# Reading Mutations at a Minibinder–VapC Interface

The target is the bacterial ribonuclease VapC.

Target sequence: MRRAYVDSCVCIYWVEQEAPQSEAALRWLADNADAVLHVSPLVRLEVMVKPMRLHQIALIDAYELLLSRQTWLSINDAIFAHALDLRSQFGLKTPDALHLATAQHHGCNEIWTNDNRLKVAAGAMAVHVLATTDPSSP

Starting binder sequence: SAAERLKKLMHSFLKFFRSIVKRISSSSDKSSHHGASAAKKSIKKARLYALFFILELRERIRKLLAEEDAREEE

Structure prediction before any mutation:
């Protein structure tokens, strides 16, 4: 079974992108319907700061609804210790290390992210959500 | 399978959704600036509705697959 941890930048992409990127995001979700999506309190924190500060009620409601549909993973002292190891090994910033440590601690086999440093650290777990198609590139 | 049928429903919906957005966008070109603003607002609402519809169907697929896995463990 595919257990995917979803990075906050991917959630922002799904909620806030305009056409044509929003259409690609919906197709991605449909094409990967067999993946069980997982989030954490860190994801909520990262997506909600700006909408709450700017009183963007429609965005707040959209994020709450999106996140309520997913499986929630807790963050504890062991995850922080694992994140420290990941920071030491890969030079990740603290939020990225916590995302990856949470995913690994709870047995996720995929991490969905657009962040290059996180992709490198996650290795085979990393899944690209944004498909970049450049017909000028061989 | 029921999961495979739901996947096909999602893809059919997305094809239909794309055609609806295209029709709304084309119609706004004939309107004043008020019509263009209304069309943009309608597309934003339709996009969010489409997102949540897809998330709902994904959850149903997830539940069907989990039930299949539980039976296979017997």
């Amino acid at each position: 079974m595919r257990r995917a941890y979803v990075d906050s930048c991917v959630c922002i992409y799904w909620v806030e992108q305009e056409a044509p990127q929003s259409e690609a995001a919906l197709r991605w979700l449909a094409d990967n319907a067999d993946a069980v999506l997982h989030v954490s309190p860190l994801v909520r924190l990262e997506v909600m700061v700006k909408p709450m500060r700017l009183h963007q009620i429609a965005l707040i409601d959209a994020y709450e609804l999106l996140l309520s549909r997913q499986t929630w993973l807790s963050i504890n002292d062991a995850i922080f210790a694992h994140a420290l190891d990941l920071r030491s090994q890969f030079g990740l910033k603290t939020p990225d290390a916590l995302h990856l440590a949470t995913a690994q601690h709870h047995g996720c086999n995929e991490i969905w992210t657009n962040d290059n440093r996180l992709k490198v650290a996650a290795g085979a777990m990393a899944v690209h959500v944004l498909a970049t198609t450049d017909p000028s590139s061989p | 399978s029921a999961a495979e049928r739901l996947k096909k429903l999602m893809h059919s919906f997305l094809k239909f959704f794309r055609s609806i957005v295209k029709r709304i966008s084309s119609s706004s070109d004939k309107s004043s600036h008020h019509g263009a603003s209304a069309a943009k607002k309608s597309i934003k609402k339709a996009r969010l509705y489409a997102l949540f519809f897809i998330l709902e169907l994904r959850e149903r697929i997830r539940k069907l697959l989990a039930e299949e896995d539980a039976r296979e463990e017997e």

Every structure and every binding effect described here is computed by a model; none has been measured in an experiment.

## Round 1: K7V and F52V

What happens when Lys7 on the binder's first helix and Phe52 on its second both become valine?

Prediction: The pair is predicted to be tolerated, with no real change, so the starting design remains the running best. Phe52 packs against target Ala62, Leu65 and Leu66, while Val52 keeps only Leu65. Lys7 had just a marginal contact with target Ala33, and Val7 has none that lasts. Val52 is smaller but still greasy, which may be enough here.

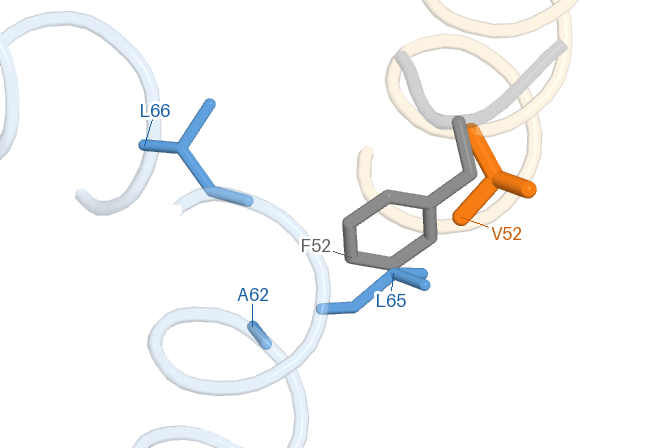
Close-up of F52V, with the old side chain in gray, the new one in orange and target residues Ala62, Leu65 and Leu66 in blue. Here and below, any dashes link polar atoms that lie close in one sampled model; the text follows the consensus of the predictions, so the two can differ.

## Round 2: K44L and R47Y

Two positive side chains on the second helix are replaced, one by leucine and one by tyrosine. Does binding shift?

Prediction: This pair is also predicted to be tolerated, and the running best stands. Leu44 only grazes target Val15, much as Lys44 grazed Glu18. Tyr47 does more: it packs on target Trp14, Ser22 and Leu26 and hydrogen-bonds to the backbone of Trp14, where Arg47 made only slight contact with Gln17 and Ser22. The contacts do not explain why these additions bring no predicted gain.

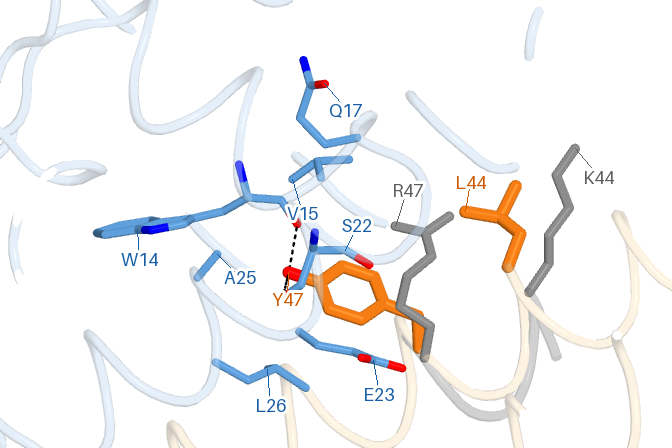
Close-up of R47Y and K44L near target residues Trp14, Val15, Gln17, Ser22 and Leu26.

## Round 3: L48H

Leu48, on the second helix, becomes histidine, trading a greasy side chain for a polar ring. What follows?

Prediction: The mutation is predicted to be tolerated, leaving the running best unchanged. Both residues pack on target Ala62, and His48 adds a side-chain hydrogen bond to the backbone of Val15. That new bond may offset the loss of a fully hydrophobic side chain.

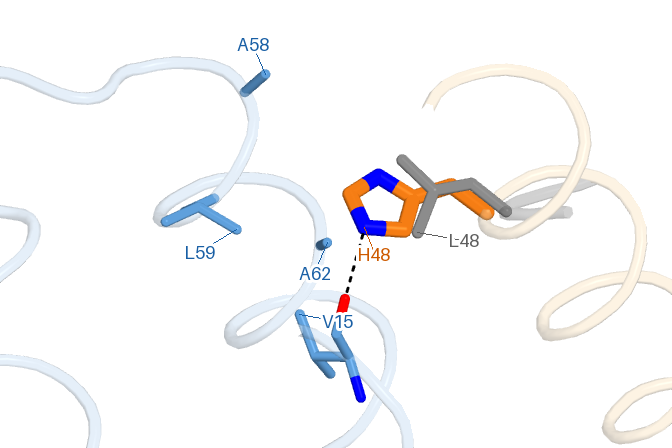
Close-up of L48H near target residues Val15, Ala58, Leu59 and Ala62.

## Round 4: R58M

Arg58 on the second helix becomes methionine, similar in length but uncharged. How does the design fare?

Prediction: R58M is predicted to be damaging and is not kept. Met58 still packs on target Leu29, Ala33 and Leu37, but the arginine's side-chain hydrogen bonds to the backbone of Leu29, Asn32 and Ala35 are gone. Nearby, the binder's Met10 gains contact with target Ala33 as Ile61 loses it. The contacts cannot tell whether the missing hydrogen bonds or the methionine itself is the problem.

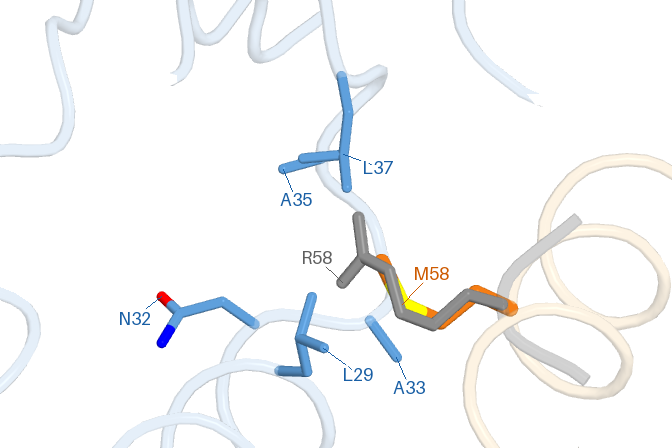
Close-up of R58M near target residues Leu29, Asn32, Ala33, Ala35 and Leu37.

## Round 5: I54L and R58A

Now Arg58 becomes alanine, while Ile54, one helical turn earlier, becomes leucine. What does the pair do?

Prediction: Together they are predicted to be advantageous, and both carry forward in a new running best. Leu54 packs on target Leu26 as well as Leu29, which Ile54 already touched. Ala58 gives up the same hydrogen bonds that methionine did and packs only on Ala33, so losing those bonds is not necessarily harmful. The binder's Met10 gains Ala33, while Arg18 no longer packs on Glu23. Leucine's added contact may help, but the mutations came together and the credit cannot be divided.

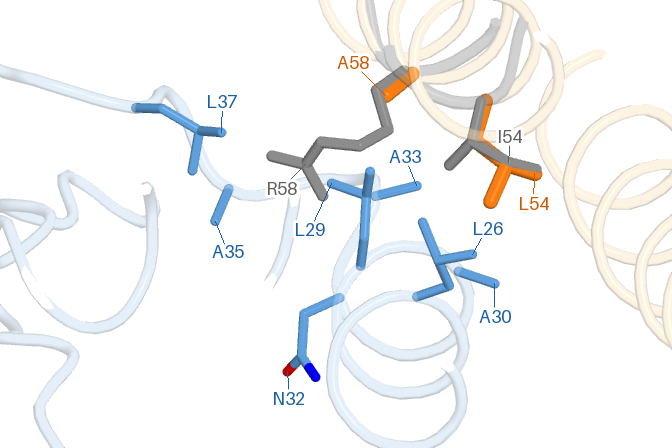
Close-up of R58A and I54L near target residues Leu26, Leu29, Asn32, Ala33 and Ala35.

## Round 6: L51I

Leu51 on the second helix becomes isoleucine, an isomer of the same size. Is the swap a small matter?

Prediction: L51I is predicted to be strongly damaging, and the running best is unchanged. Leu51 packs on target Trp14 and Leu26. With Ile51 the model cannot settle on a placement for the binder, so there are no new contacts to trust. As size and greasiness barely change, the side chain's shape is the likelier issue.

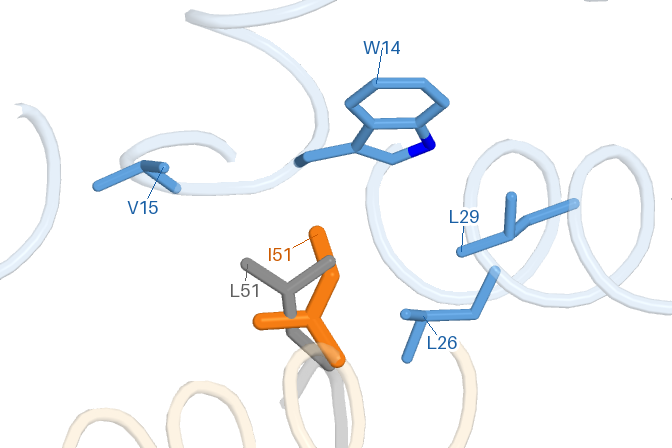
Close-up of L51I near target residues Trp14, Val15, Leu26 and Leu29.

## Round 7: R47N and E59D

On the second helix, Arg47 becomes asparagine and Glu59 becomes the shorter acid, aspartate. What is the combined effect?

Prediction: The pair is predicted to be damaging and is dropped. Asp59 keeps the salt bridge that Glu59 makes with target Arg69. Asn47 trades a side-chain hydrogen bond to the backbone of Gln17 for one to Ser22. Losing arginine's length and charge may contribute, though the two mutations were not separated.

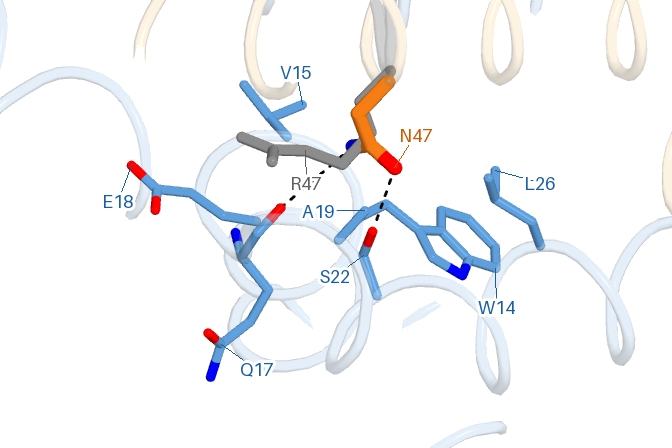
Close-up of R47N near target residues Trp14, Val15, Gln17, Glu18 and Ser22.

## Round 8: L14I

Leu14, on the first helix, becomes isoleucine. Does the changed branching matter?

Prediction: In this running best, L14I is predicted to be damaging, so Leu14 stays. Both side chains pack on target Leu26 and Arg27. Elsewhere, the binder's Arg18 gains packing on Glu23, but Leu55 loses its contact with Leu66. That loss may play a part; the contacts at position 14 itself offer no explanation.

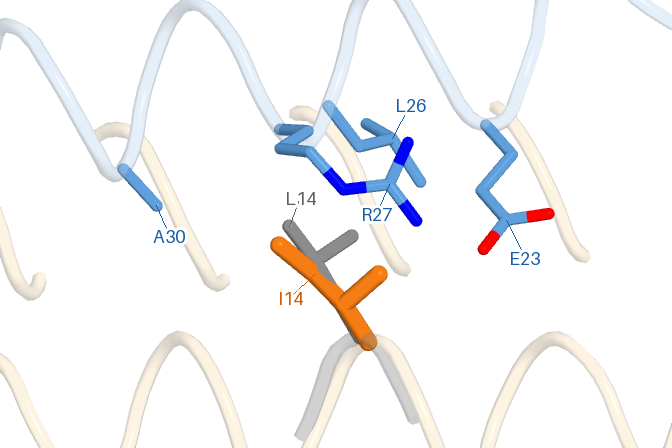
Close-up of L14I near target residues Glu23, Leu26, Arg27 and Ala30.

## Round 9: R47M and A66F

Arg47 becomes methionine, and Ala66, further along the second helix, becomes phenylalanine. What now?

Prediction: Strong damage is predicted, and neither mutation is kept. Arg47 had a side-chain hydrogen bond to the backbone of target Gln17, while Ala66 had no steady target contact. The model finds no reliable placement for the double mutant. Methionine cannot replace arginine's charge, but the bulky Phe66 could equally be at fault.

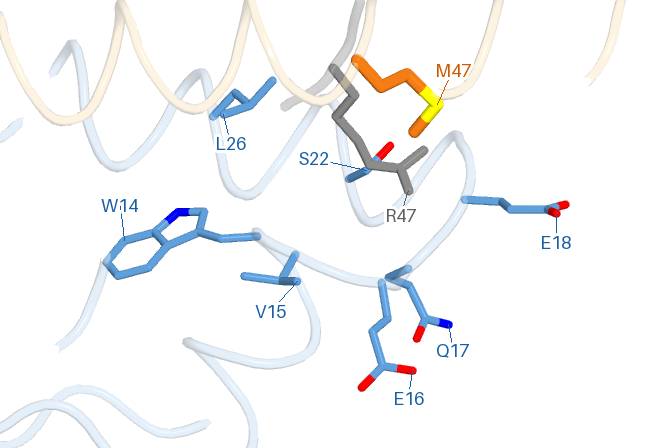
Close-up of R47M, laid onto the earlier design's pose, near target residues Trp14, Val15, Gln17, Glu18 and Leu26.

## Round 10: L51Y

Position 51 is tried again, this time with tyrosine, a larger aromatic residue. Can it stand in for leucine?

Prediction: L51Y is predicted to be strongly damaging, and Leu51 remains. The leucine's packing on target Trp14 and Leu26 has no dependable replacement, because the modelled complex again lacks a trustworthy arrangement. Tyrosine's bulk and polar hydroxyl probably suit this greasy spot poorly.

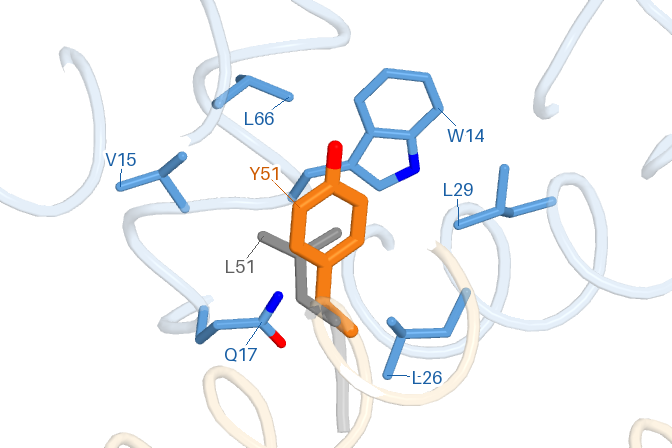
Close-up of L51Y near target residues Trp14, Val15, Leu26, Leu29 and Leu66.

## Round 11: F52W and L65E

Phe52 becomes the larger tryptophan, and Leu65, near the end of the second helix, becomes glutamate. How does the pair score?

Prediction: The combination is predicted to be strongly damaging, so the running best holds. Trp52 packs only on target Leu65, losing Phe52's contacts with Ala62 and Leu66. Leu65 of the binder packs on target Asp34, which Glu65 merely brushes. Two negative charges near each other there are a plausible cause, but neither mutation is isolated.

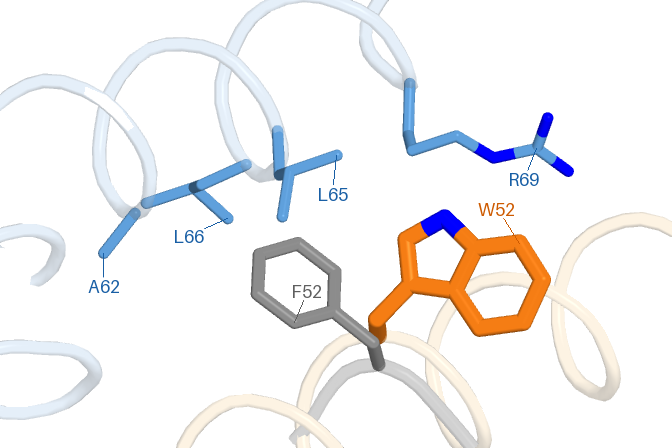
Close-up of F52W near target residues Ala62, Leu65, Leu66 and Arg69.

## Round 12: R62K

Arg62 on the second helix becomes lysine, keeping the positive charge. Is that sufficient?

Prediction: R62K is predicted to be tolerated, with no meaningful change, and Arg62 stays in the running best. Arg62 packs on target Asp34, Ala35 and Val36. Lys62 still packs on Asp34 and Val36, and its side chain hydrogen-bonds to the backbone of Ala35. Either positive side chain probably suits the negative Asp34.

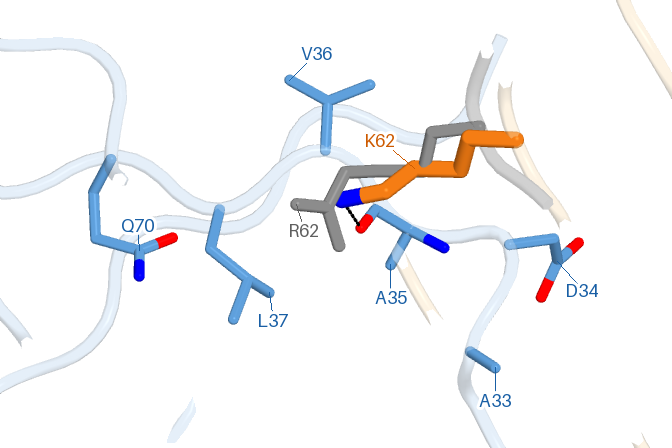
Close-up of R62K near target residues Ala33, Asp34, Ala35, Val36 and Leu37.

## Round 13: L48I

Leu48 becomes isoleucine, another greasy residue of equal size. Does anything change?

Prediction: L48I is predicted to be advantageous and joins the running best. The packing moves from target Val15 to Ala62. Around it, the binder's Lys7 gains a side-chain hydrogen bond to the backbone of Asp31, Arg18 packs on Glu23, and Arg47's backbone hydrogen-bonds to Gln17. In exchange, Leu14 loses Arg27, and Leu51 and Leu54 both lose Leu26. A slight resettling of the binder may explain the gain, since the contacts move both ways.

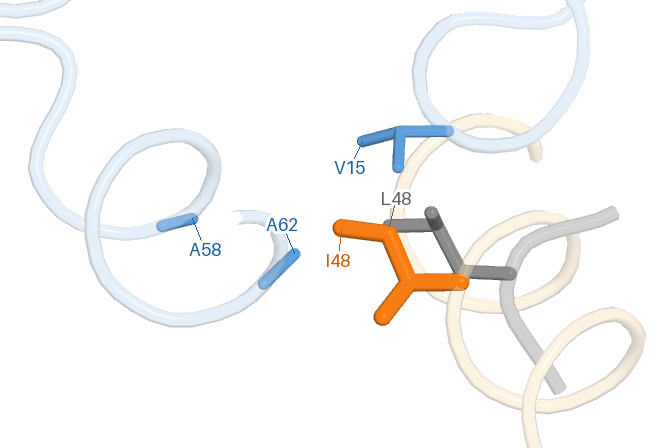
Close-up of L48I near target residues Val15, Ala58 and Ala62.

## Round 14: L51G

Leu51 becomes glycine, which removes the side chain altogether. What is the cost?

Prediction: L51G is predicted to be strongly damaging and is rejected. In the current running best, Leu51 packs on target Trp14 and Val15. Glycine has nothing to fill that space, and it also tends to loosen helices; either may be why the model reaches no dependable placement.

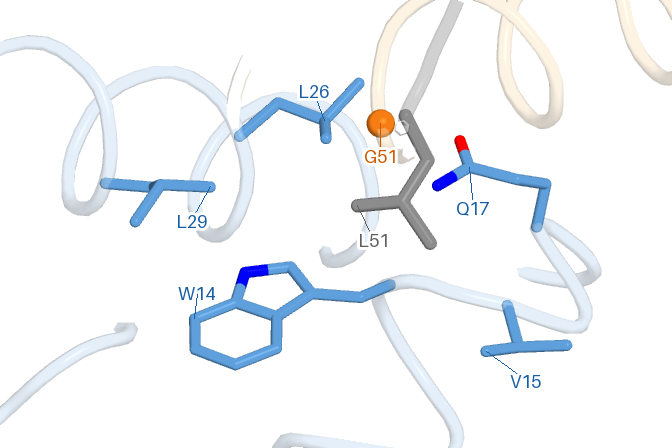
Close-up of L51G near target residues Trp14, Val15, Leu26 and Leu29.

## Round 15: I48Q and E56V

The new Ile48 becomes polar glutamine, and Glu56, also on the second helix, becomes valine. What results?

Prediction: The pair is predicted to be strongly damaging, and both original residues stay. Ile48 packs on target Ala62, and Glu56 forms a salt bridge with target Arg69. The double mutant has no reliable modelled placement. Losing the negative charge opposite Arg69 is a reasonable suspect, but the two changes cannot be told apart.

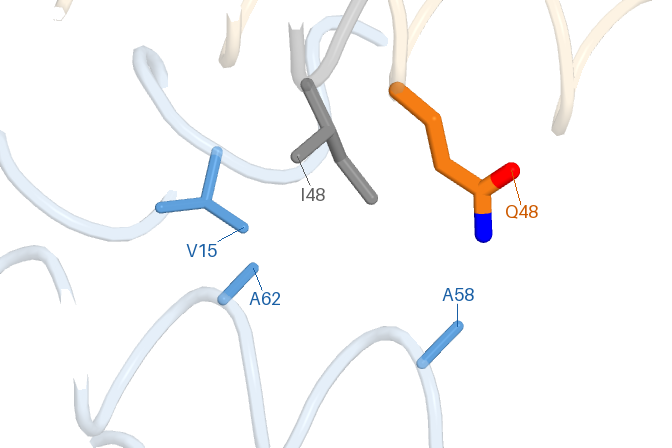
Close-up of I48Q, laid onto the earlier design's pose, near target residues Val15, Ala58 and Ala62.

## Round 16: L14I

L14I returns, now in a binder that carries Ile48. Does the new background alter the answer?

Prediction: Here L14I is predicted to be advantageous, and it is carried forward. Leu14 packs on target Leu26 alone, whereas Ile14 also reaches Glu23 and Arg27. The binder's Met10 swaps Ala33 for Leu29, His11 gains Arg27, and Ile48 gains Ala58, while Lys7 loses its hydrogen bond to Asp31. The broader packing may account for the benefit, which evidently depends on the rest of the binder.

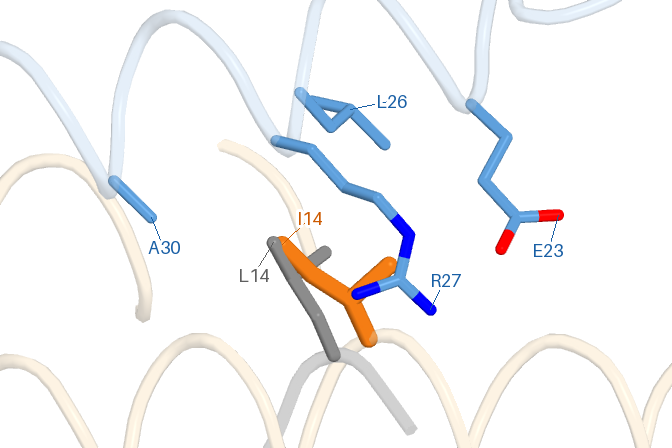
Close-up of L14I near target residues Glu23, Leu26, Arg27 and Ala30.

## Round 17: R47K

Arg47 becomes lysine, one positive residue for another. Is there a difference?

Prediction: R47K is predicted to be tolerated, about level with the running best, which keeps Arg47. Lys47 retains the packing and backbone hydrogen bond to target Gln17, and its side chain adds a hydrogen bond to Gln17's backbone and a salt bridge with Glu18. Meanwhile, the binder's Arg18 loses its salt bridge with Glu23, and Ile14 its packing there. These gains and losses may roughly cancel.

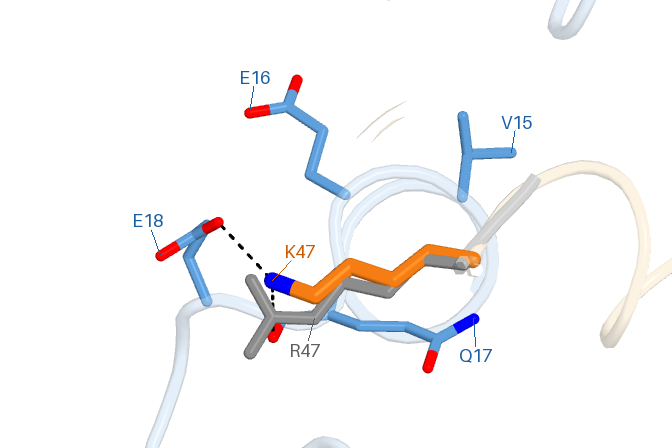
Close-up of R47K near target residues Val15, Glu16, Gln17 and Glu18.

## Round 18: R62S

Arg62 becomes serine, which is short and uncharged. What does the interface do?

Prediction: R62S is predicted to be strongly damaging, so Arg62 stays. Arg62 packs on target Asp34, and its side chain hydrogen-bonds to the backbone of Ala33; Ser62 has only faint contacts along residues 33 to 36 of the target. Serine lacks the length and positive charge that arginine and lysine share, the likeliest reason for the drop.

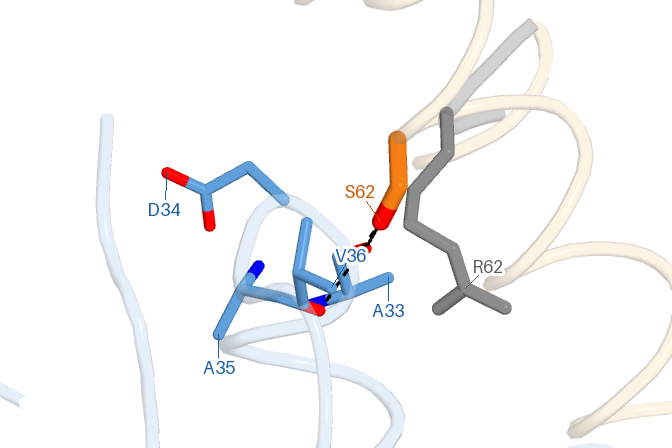
Close-up of R62S near target residues Ala33, Asp34, Ala35 and Val36.

## Round 19: L55A

Leu55 on the second helix is cut back to alanine. How much does the side chain matter?

Prediction: L55A is predicted to be strongly damaging, and the running best is unchanged. Leu55 packs on target Leu29 and Leu66. Alanine is probably too small to fill the space between them, and the model no longer gives a placement worth reading.

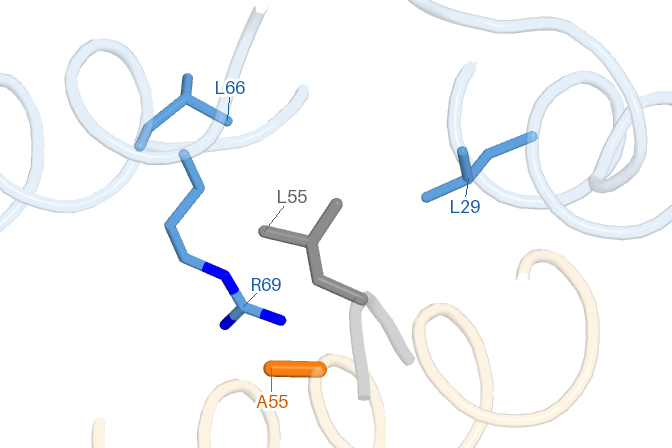
Close-up of L55A, laid onto the earlier design's pose, near target residues Leu29, Leu66 and Arg69.

## The final design

The overall best is the binder from round 16, carrying L14I, L48I, I54L and R58A. Together these are predicted to be strongly advantageous over the starting design.

Final binder sequence: SAAERLKKLMHSFIKFFRSIVKRISSSSDKSSHHGASAAKKSIKKARIYALFFLLELAERIRKLLAEEDAREEE

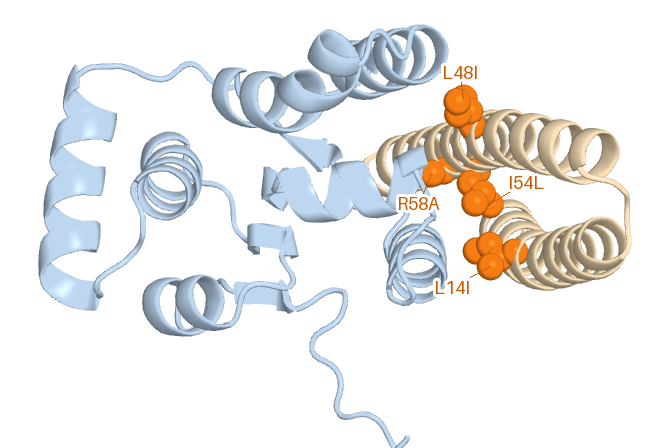
The whole final complex, with the target in pale blue, the binder in pale orange and the side chains that differ from the start shown as orange spheres.

## What this target wants from a binder

The predictions favor a greasy ridge on the binder's second helix, set against the target's helices. Leu51, facing Trp14 and Val15, is the strictest position: isoleucine, tyrosine and glycine all fail there. Leu55, between Leu29 and Leu66, needs more bulk than alanine provides. Position 52 appears to want a hydrophobic residue; valine was tolerated alongside K7V, while tryptophan was tested only beside a suspect partner.

Isoleucine is favored at 48 and, once 48 is isoleucine, at 14 too. A mutation's value can therefore depend on its background, and a rejected one may deserve a second trial. Leu54 and Ala58 work as a pair, with their separate shares unknown.

Charge matters at the edges. Position 62 calls for a long, positive side chain near Asp34, either arginine or lysine. Position 47 accepts arginine or lysine beside Gln17 and Glu18, and tyrosine was tolerated in a pair. Glu56 pairs with Arg69 and Arg18 with Glu23; keeping both is sensible, though neither was tested alone.

The predictions advise against altering Leu51, trimming Leu55 or shortening Arg62. More tentatively, they warn against a negative residue at 65, close to Asp34, and against losing the acid at 56, since both were tried only in combination.